Our target was a tail protein from a viral metagenome, possibly just one domain of that protein.

Target sequence: MGTEKGTITMAYKARLGPGSISSLGEGGAVVGMVRVSQLAVTLSGSYSTSGSAVRAHLFTSTDNSSWDSDPFYSFDNAIGTPPILKQKTKPVDTSPMFLKAKLENLAKGVAIINAKAVATVQRQY

We began with a 94-residue minibinder: SLKFKKLAEKFLKKNGLEPIPPYAPLGDSEVIEVLKNPKNYVVFVIKKGNIYRFIFYDDKDPEDDDGVVIVDVKSKKKAKKLIKKAKKFLKELQ

Structure prediction before any mutation:
């Protein structure tokens, strides 16, 4: 019996255009929730100039096949003005069986680069 | 559009550099340089350890995804040289 921690990239886009939203799970992997006791999601991205925010949308599935129509949970990272790379981390309810993410660039006038959502997963065996 | 992507690829080839796939994240990194011209063509430089990543993209193009070109440079000296060349490259495209 023990505790293990690891990270899983849930979504990643090298470039996400102005006002765009990525495909579900694009650039990342599904998070299987078996024995997950704690979960946090870290959201990041960068703008070349004054942007606004990147949004993560988390979707769940019971069987890794049929997915929610609407997000289980969403949150924003208000990145603002470069050159600083900003991260924001939120704890996430562990009740789902499977999680996927997609990313949304809320800035209508500029692209976001290096946009990603990373899960930190604690499992109990 | 893919216009800047093709120009960036040509620029890198002239400098003996090969792009890497746009799906290779670099983890936690710091911003070194942000170069942008009046056409909103951007060269964004980030660093993690000894790796300097140059990201070429059109900041305004509404087209999704594949409008990005990435190269990694593994020395500060070479990265400084490439930044100078990238400034000239962007100026010539204004």
């Amino acid at each position: 019996m023990g505790t293990e921690k690891g990270t899983i990239t849930m979504a990643y886009k090298a470039r996400l255009g102005p006002g765009s939203i990525s495909s579900l799970g694009e650039g990342g992997a599904v998070v299987g929730m078996v024995r997950v006791s704690q979960l946090a999601v870290t959201l990041s991205g960068s703008y070349s100039t004054s942007g606004s925010a990147v949004r993560a949308h988390l979707f769940t599935s019971t069987d890794n096949s049929s997915w929610d129509s609407d997000p289980f949970y969403s949150f924003d990272n208000a990145i603002g003005t470069p050159p600083i790379l900003k991260q924001k981390t939120k704890p996430v309810d562990t009740s789902p069986m499977f999680l996927k993410a997609k990313l949304e660039n809320l800035a209508k006038g500029v692209a976001i680069i290096n946009a990603k959502a990373v899960a930190t997963v604690q499992r109990q065996y | 559009s893919l216009k800047f992507k093709k120009l960036a690829e040509k620029f890198l080839k002239k400098n003996g550099l090969e792009p890497i796939p746009p799906y290779a994240p670099l983890g936690d990194s710091e911003v070194i340089e942000v170069l942008k011209n009046p056409k909103n063509y951007v060269v964004f430089v980030i660093k993690k350890g000894n790796i300097y990543r140059f990201i070429f993209y059109d900041d305004k193009d509404p087209e999704d995804d594949d409008g990005v070109v990435i190269v990694d440079v593994k020395s500060k000296k070479k990265a400084k040289k490439l930044i100078k060349k990238a400034k000239k490259f962007l100026k010539e495209l204004q």

The site on the target combined strand residues, including Tyr12 and Lys13, with loops carrying Arg15, Ser48, Pro83 and Ile113. Against it the binder laid three strands and an acidic loop. All structures and binding effects here were estimated by modeling, and none has been tested in an experiment.

## Step 1: Position 64

D64G was computed to be neutral. The binder's Asp64 had hydrogen-bonded through its backbone to target Arg15, while glycine held no lasting contact. That bond seemed dispensable, but we kept the starting design as the current lead.

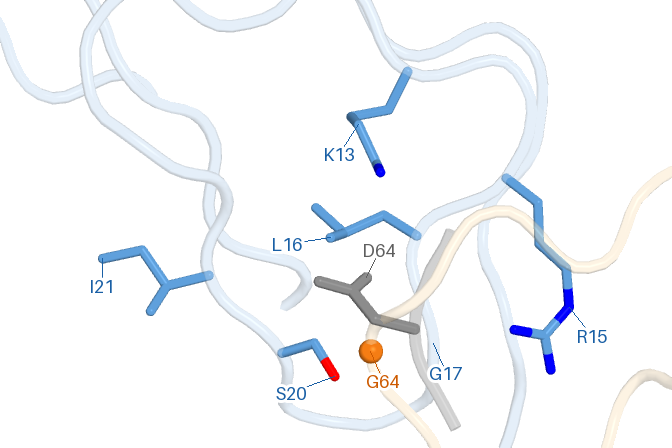
D64G near target Lys13, Arg15 and Ser20, with the old side chain in gray, the new in orange and target residues in blue. Each close-up shows one of several predicted models, with close polar atoms joined by dashes; the text follows the consensus of the predictions, so the two can differ.

## Step 2: Positions 23, 27, 44 and 94

Y23N/G27D/F44M/Q94N left predicted stability about unchanged and was set aside. The binder's Asp27 formed a salt bridge with target Lys116, and Met44 traded phenylalanine's contact with target Ile113 for one with Tyr47. Binder positions 23 and 94 contributed little contact before or after.

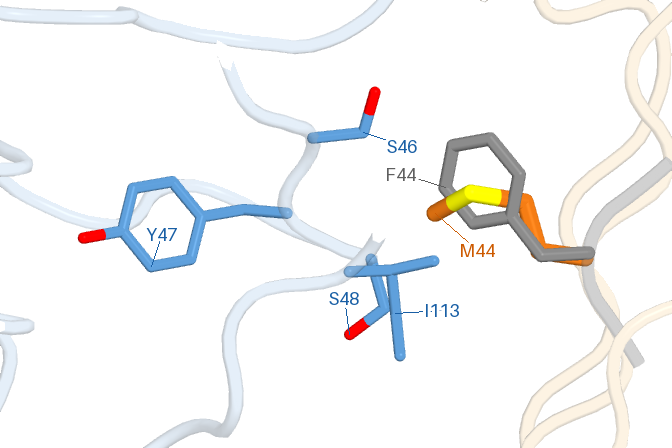
F44M beside target Ser46, Tyr47, Ser48 and Ile113.

## Step 3: Position 46

I46L was predicted to stabilize the complex and became the current lead. On the binder's second strand, isoleucine had only grazed target Asn114, whereas leucine packed against both Asn114 and Leu85. The two side chains are isomers, so shape probably mattered: leucine branches farther from the backbone, placing its bulk nearer the target.

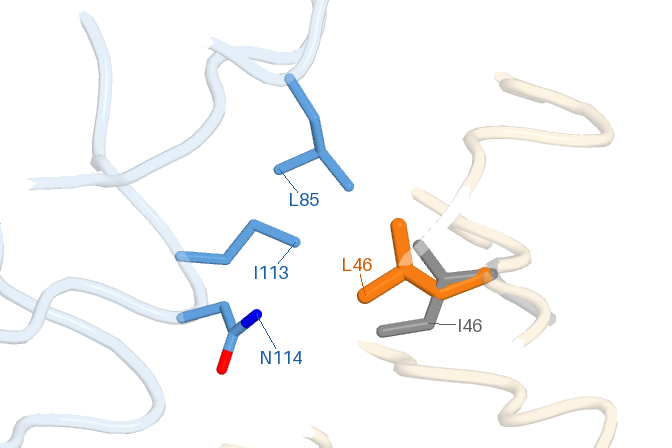
I46L with target Leu85, Ile113 and Asn114.

## Step 4: Positions 24 and 46

With A24K/L46M, the predicted change was negligible, and we kept leucine. The binder's Met46 still packed against target Asn114 but let go of Leu85, while Lys24, like alanine, merely brushed target Tyr12. Another flexible, nonpolar side chain appeared acceptable at 46.

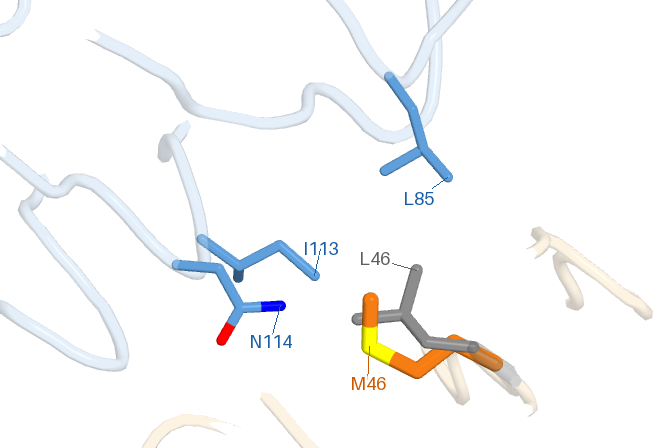
L46M with target Leu85, Ile113 and Asn114.

## Step 5: Positions 44 and 55

F44M/I55F was computed to be favorable, and both mutations entered the current lead. On the binder's third strand, Phe55 extended isoleucine's contact with target Ile113 to include Asn114. Met44, on the second strand, retained target Tyr47, Ser48 and Ile113 but released Ser46. The binder's Leu46 also reached Ile113, and its Asp28 gained packing and a hydrogen bond with target Gln87. Perhaps flexible methionine accommodated the larger ring, though this step could not divide the credit.

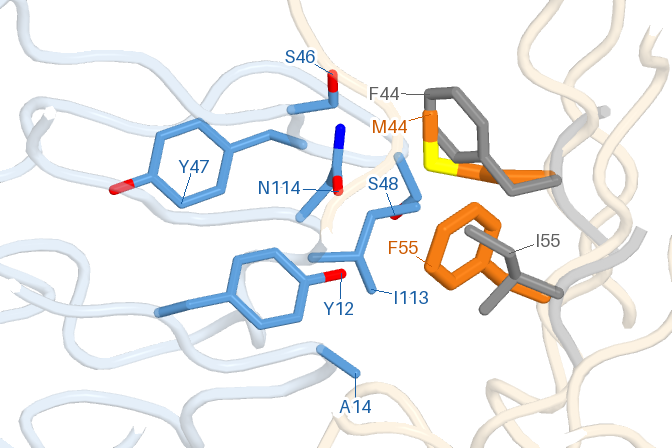
F44M/I55F around target Tyr47, Ser48, Ile113 and Asn114.

## Step 6: Positions 22 and 28

P22A/D28L made no appreciable difference to predicted stability, so we left it behind. The binder's Leu28 replaced the hydrogen bond to target Gln87 with packing against Leu85 and Gln87, possibly an even trade. Binder position 22 stayed at the fringe of the interface.

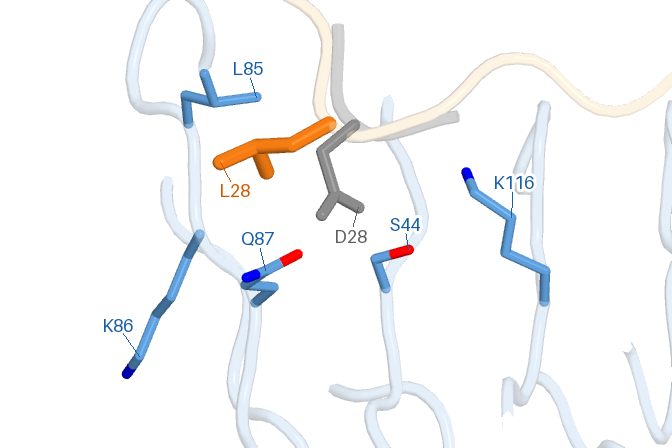
D28L near target Leu85 and Gln87.

## Step 7: Position 63

E63G came out neutral in the calculations and was not retained. Both glutamate and glycine in this binder loop only skimmed target Arg15, so the acidic side chain had apparently offered little.

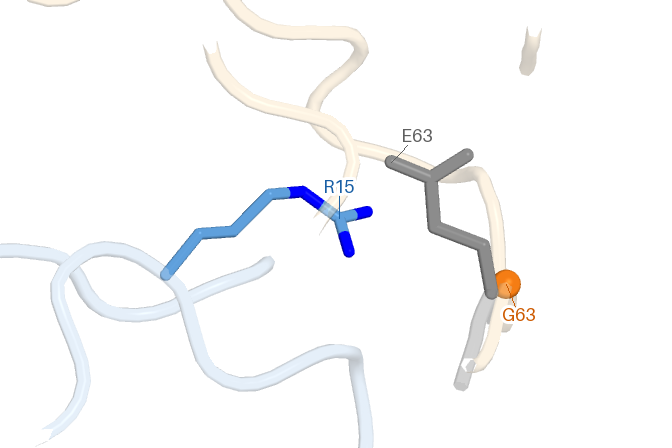
E63G beside target Arg15.

## Step 8: Positions 44, 55, 58 and 63

M44F/F55I/D58N/E63K was predicted to destabilize the complex, and we discarded it. Restoring the binder's original strand residues lost contacts with target Tyr47 and Asn114, and binder Asp28 left target Gln87. The binder's Asn58 and Lys63 both made backbone hydrogen bonds to target Arg15, but the loop had become less negative beside that arginine. Packing, charge or both could have been responsible.

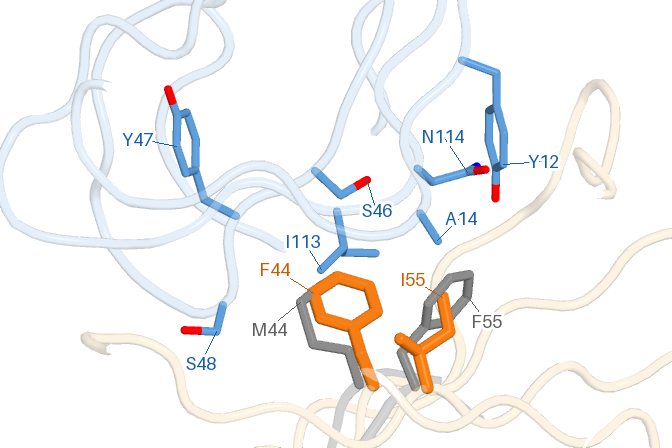
M44F/F55I around target Tyr47, Ser48, Ile113 and Asn114.

## Step 9: Position 27

For G27N, the models predicted essentially no change, and the current lead stood. The binder's Asn27 packed against target Lys116, which glycine had scarcely reached, but neighboring Asp28 lost its hold on target Gln87. Gain and loss may have canceled.

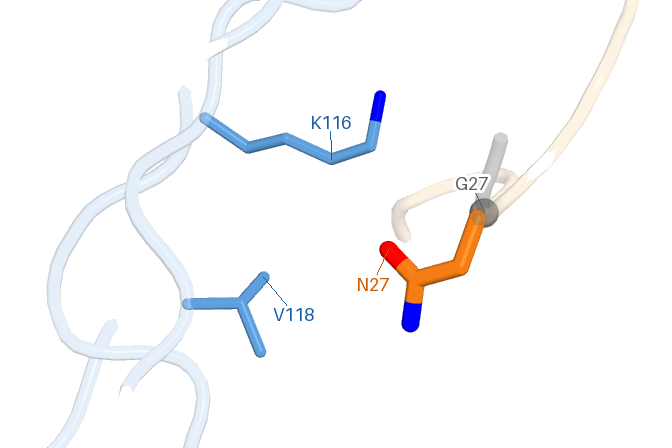
G27N near target Lys116 and Val118.

## Step 10: Positions 24, 55, 61 and 62

A24K/F55Y/D61S/P62K was computed to be neither favorable nor unfavorable and was not adopted. The binder's Tyr55 kept an aromatic ring against target Ile113, although the Asn114 contact lapsed. In the binder's loop, Ser61 preserved the backbone bond to target Arg15, and Lys62 settled against target Pro18.

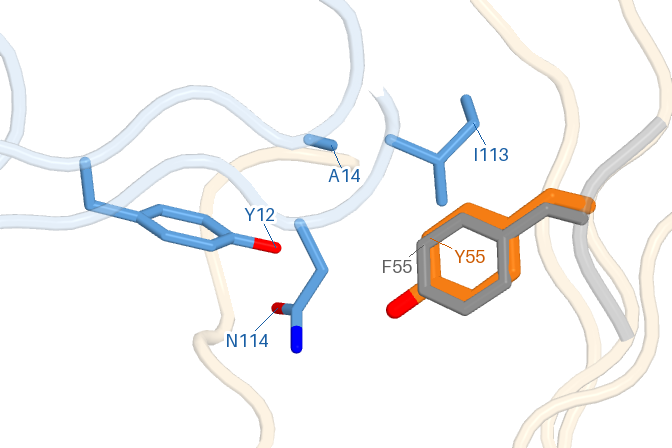
F55Y with target Ile113 and Asn114.

## Step 11: Positions 26 and 46

The calculations found L26Y/L46Y unfavorable, and we dropped it. Yet the binder's Tyr46 added hydrogen bonds to target Ser46 and the Ile113 backbone, and Tyr26 bonded through its backbone to target Asn114 and Lys116. Meanwhile, contacts with target Gln87 and Pro83 disappeared. The bulky rings may have displaced their neighbors, and buried polar groups must also repay the cost of shedding water.

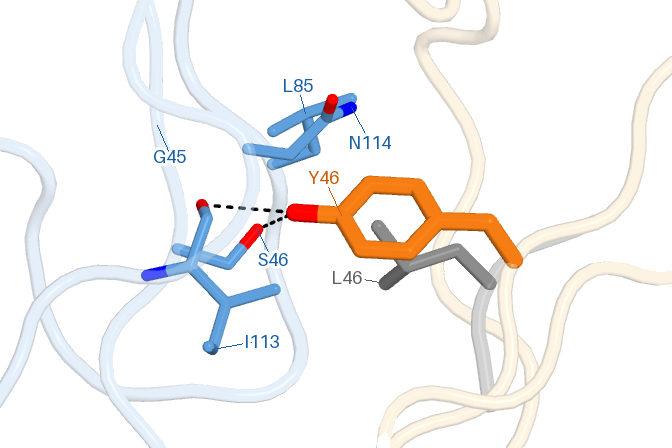
L46Y near target Ser46, Ile113 and Asn114.

## Step 12: Positions 44 and 55

M44H/F55I was predicted to destabilize the complex severely and was rejected. The binder's His44 kept target Ile113 but lost Tyr47 and Ser48, while Ile55 hardly reached Ile113. A polar ring beside a smaller neighbor probably covered this hydrophobic patch poorly.

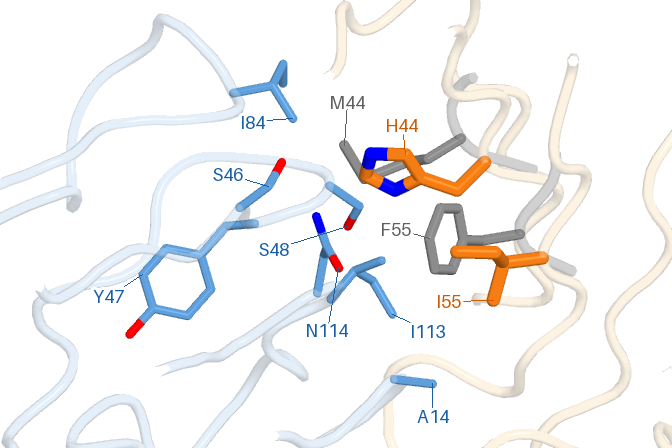
M44H/F55I around target Tyr47, Ser48 and Ile113.

## Step 13: Positions 25, 31, 50 and 55

We computed P25D/V31N/N50G/F55I to be unfavorable and kept the current lead. The binder's Asp25 exchanged proline's packing on target Tyr12 for a salt bridge with Lys116. Asn31 put a polar group against target Pro83, and Gly50 stayed clear of the target. Ile55 lost target Asn114, and binder Leu46 slipped off Ile113. The salt bridge apparently could not offset the thinner nonpolar packing.

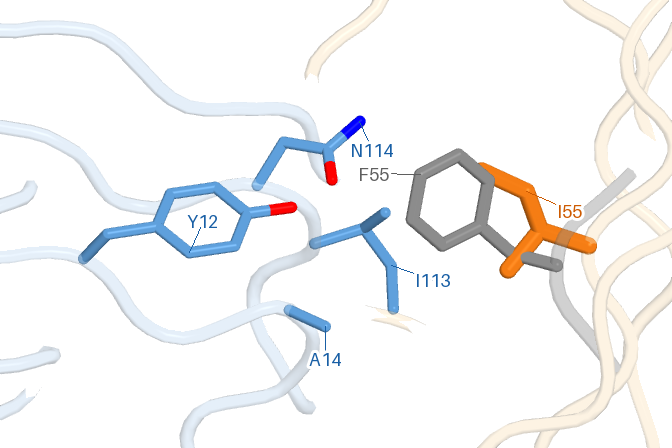
F55I with target Tyr12, Ala14, Ile113 and Asn114.

## Step 14: Positions 18, 23, 55 and 58

E18K/Y23E/F55I/D58N was computed to be strongly unfavorable and went no further. Again the binder's Ile55 lost target Asn114, and its Leu46 lost Ile113. Binder positions 18 and 23 made little or no contact, and Asn58 kept the backbone bond to target Arg15. The contacts did not explain so large a penalty.

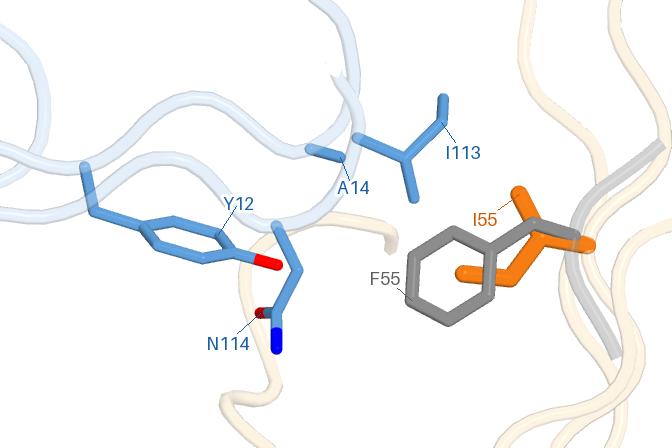
F55I near target Ile113 and Asn114.

## Step 15: Positions 29 and 44

A large destabilization was predicted for S29F/M44E, which we also discarded. The binder's Phe29 remained marginal, but Glu44 lost target Tyr47 and Ser48 and placed a carboxylate against Ile113. Burying that charge was the likely cost, despite a new salt bridge between binder Asp65 and target Arg15.

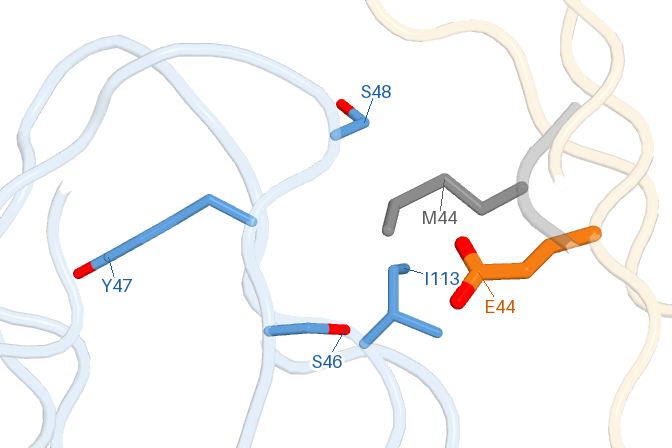
M44E beside target Ser46, Tyr47, Ser48 and Ile113.

## Step 16: Positions 27, 60, 61 and 62

G27D/K60Q/D61S/P62K was predicted to stabilize the complex, and the whole set joined the current lead. The binder's Ser61 added a side-chain hydrogen bond to target Arg15, while Gln60 gave up lysine's bond to the target Gly109 backbone. Asp27 and Lys62 touched the target only lightly. Elsewhere, binder Pro25 gained packing on target Lys116, and binder Asp64 on Lys13. Only K60Q had not already appeared in a neutral combination, so removing a positive charge near Arg15 may have helped, but no variant isolated it.

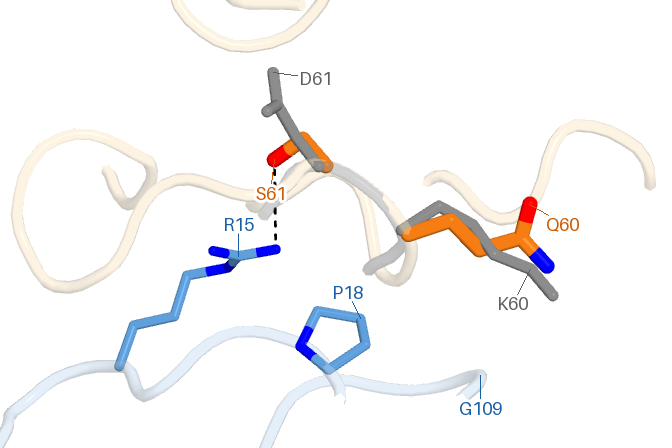
D61S/K60Q near target Arg15, Pro18 and Gly109.

## Step 17: Position 34

V34I had little predicted effect, and we kept valine. On the binder's first strand, isoleucine maintained packing on target Ser48 and shifted from Pro83 to Pro82. The extra carbon seemed to move contact without improving it.

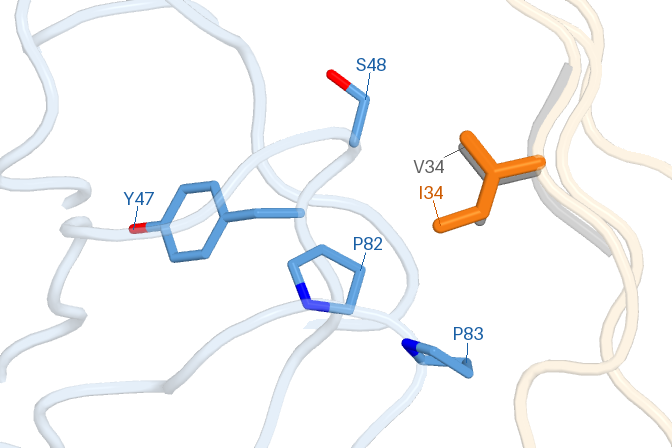
V34I among target Ser48, Pro82 and Pro83.

## Step 18: Position 58

On its own, D58K was computed to be unfavorable, so aspartate stayed. The backbone bond from this third-strand position to target Arg15 survived, but the binder's Asp64 lost target Lys13, Leu16 and Ser20. Reversing the charge may have disturbed the adjoining loop or weakened its attraction to this basic part of the target.

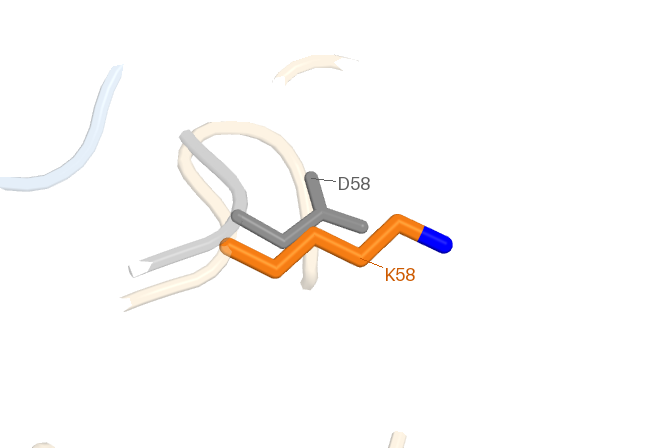
D58K, with no target residue close enough to be drawn.

## Step 19: Positions 22, 23, 34 and 55

P22A/Y23K/V34S/F55T was predicted to destabilize the complex and was not kept. The binder's Ser34 replaced packing on target Ser48 and Pro83 with a hydrogen bond to the Ser48 backbone. Thr55 still met target Ile113, but with a smaller, more polar surface, and binder positions 22 and 23 remained peripheral. Reduced hydrophobic coverage was a plausible cause.

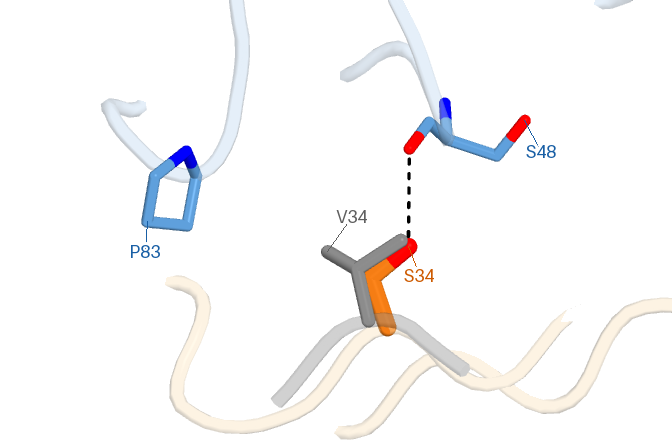
V34S beside target Ser48 and Pro83.

## What the predictions favored

The best design came from step 16 and carried G27D/F44M/I46L/I55F/K60Q/D61S/P62K. It was predicted to form a much more stable complex than the starting design, with a confidently modeled interface.

Final sequence: SLKFKKLAEKFLKKNGLEPIPPYAPLDDSEVIEVLKNPKNYVVMVLKKGNIYRFFFYDDQSKEDDDGVVIVDVKSKKKAKKLIKKAKKFLKELQ

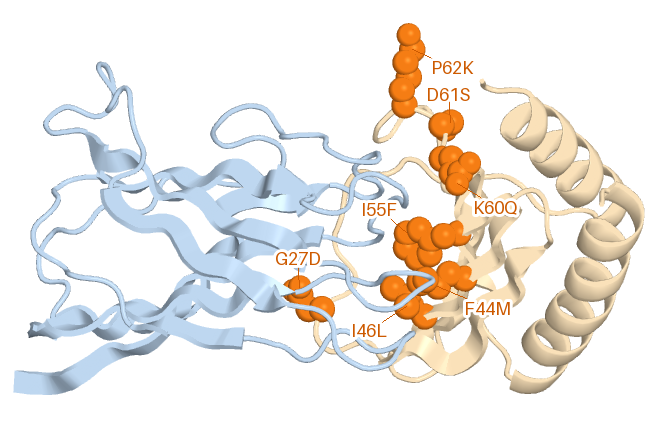
The final complex, with the target in pale blue, the binder in pale orange and side chains that differ from the start as orange spheres.

The predictions favored nonpolar coverage around target Ile113 and Asn114: methionine at binder position 44, leucine or methionine at 46, and an aromatic ring at 55. Valine or isoleucine suited binder position 34, beside target Ser48. The binder's Tyr57 and Asp59 held the target's Ala111 region from start to finish, though neither was varied.

Near target Lys13 and Arg15, the models preferred a polar, mostly acidic binder segment, with aspartate at 58, the combination containing Gln60 and Ser61, and Asp65 paired with Lys13.

The changes to avoid were lysine at binder position 58 and, judging from combined mutations, histidine or glutamate at 44 and small side chains at 55. Against this target, the predictions generally favored preserving close nonpolar packing over trading it for extra hydrogen bonds or salt bridges.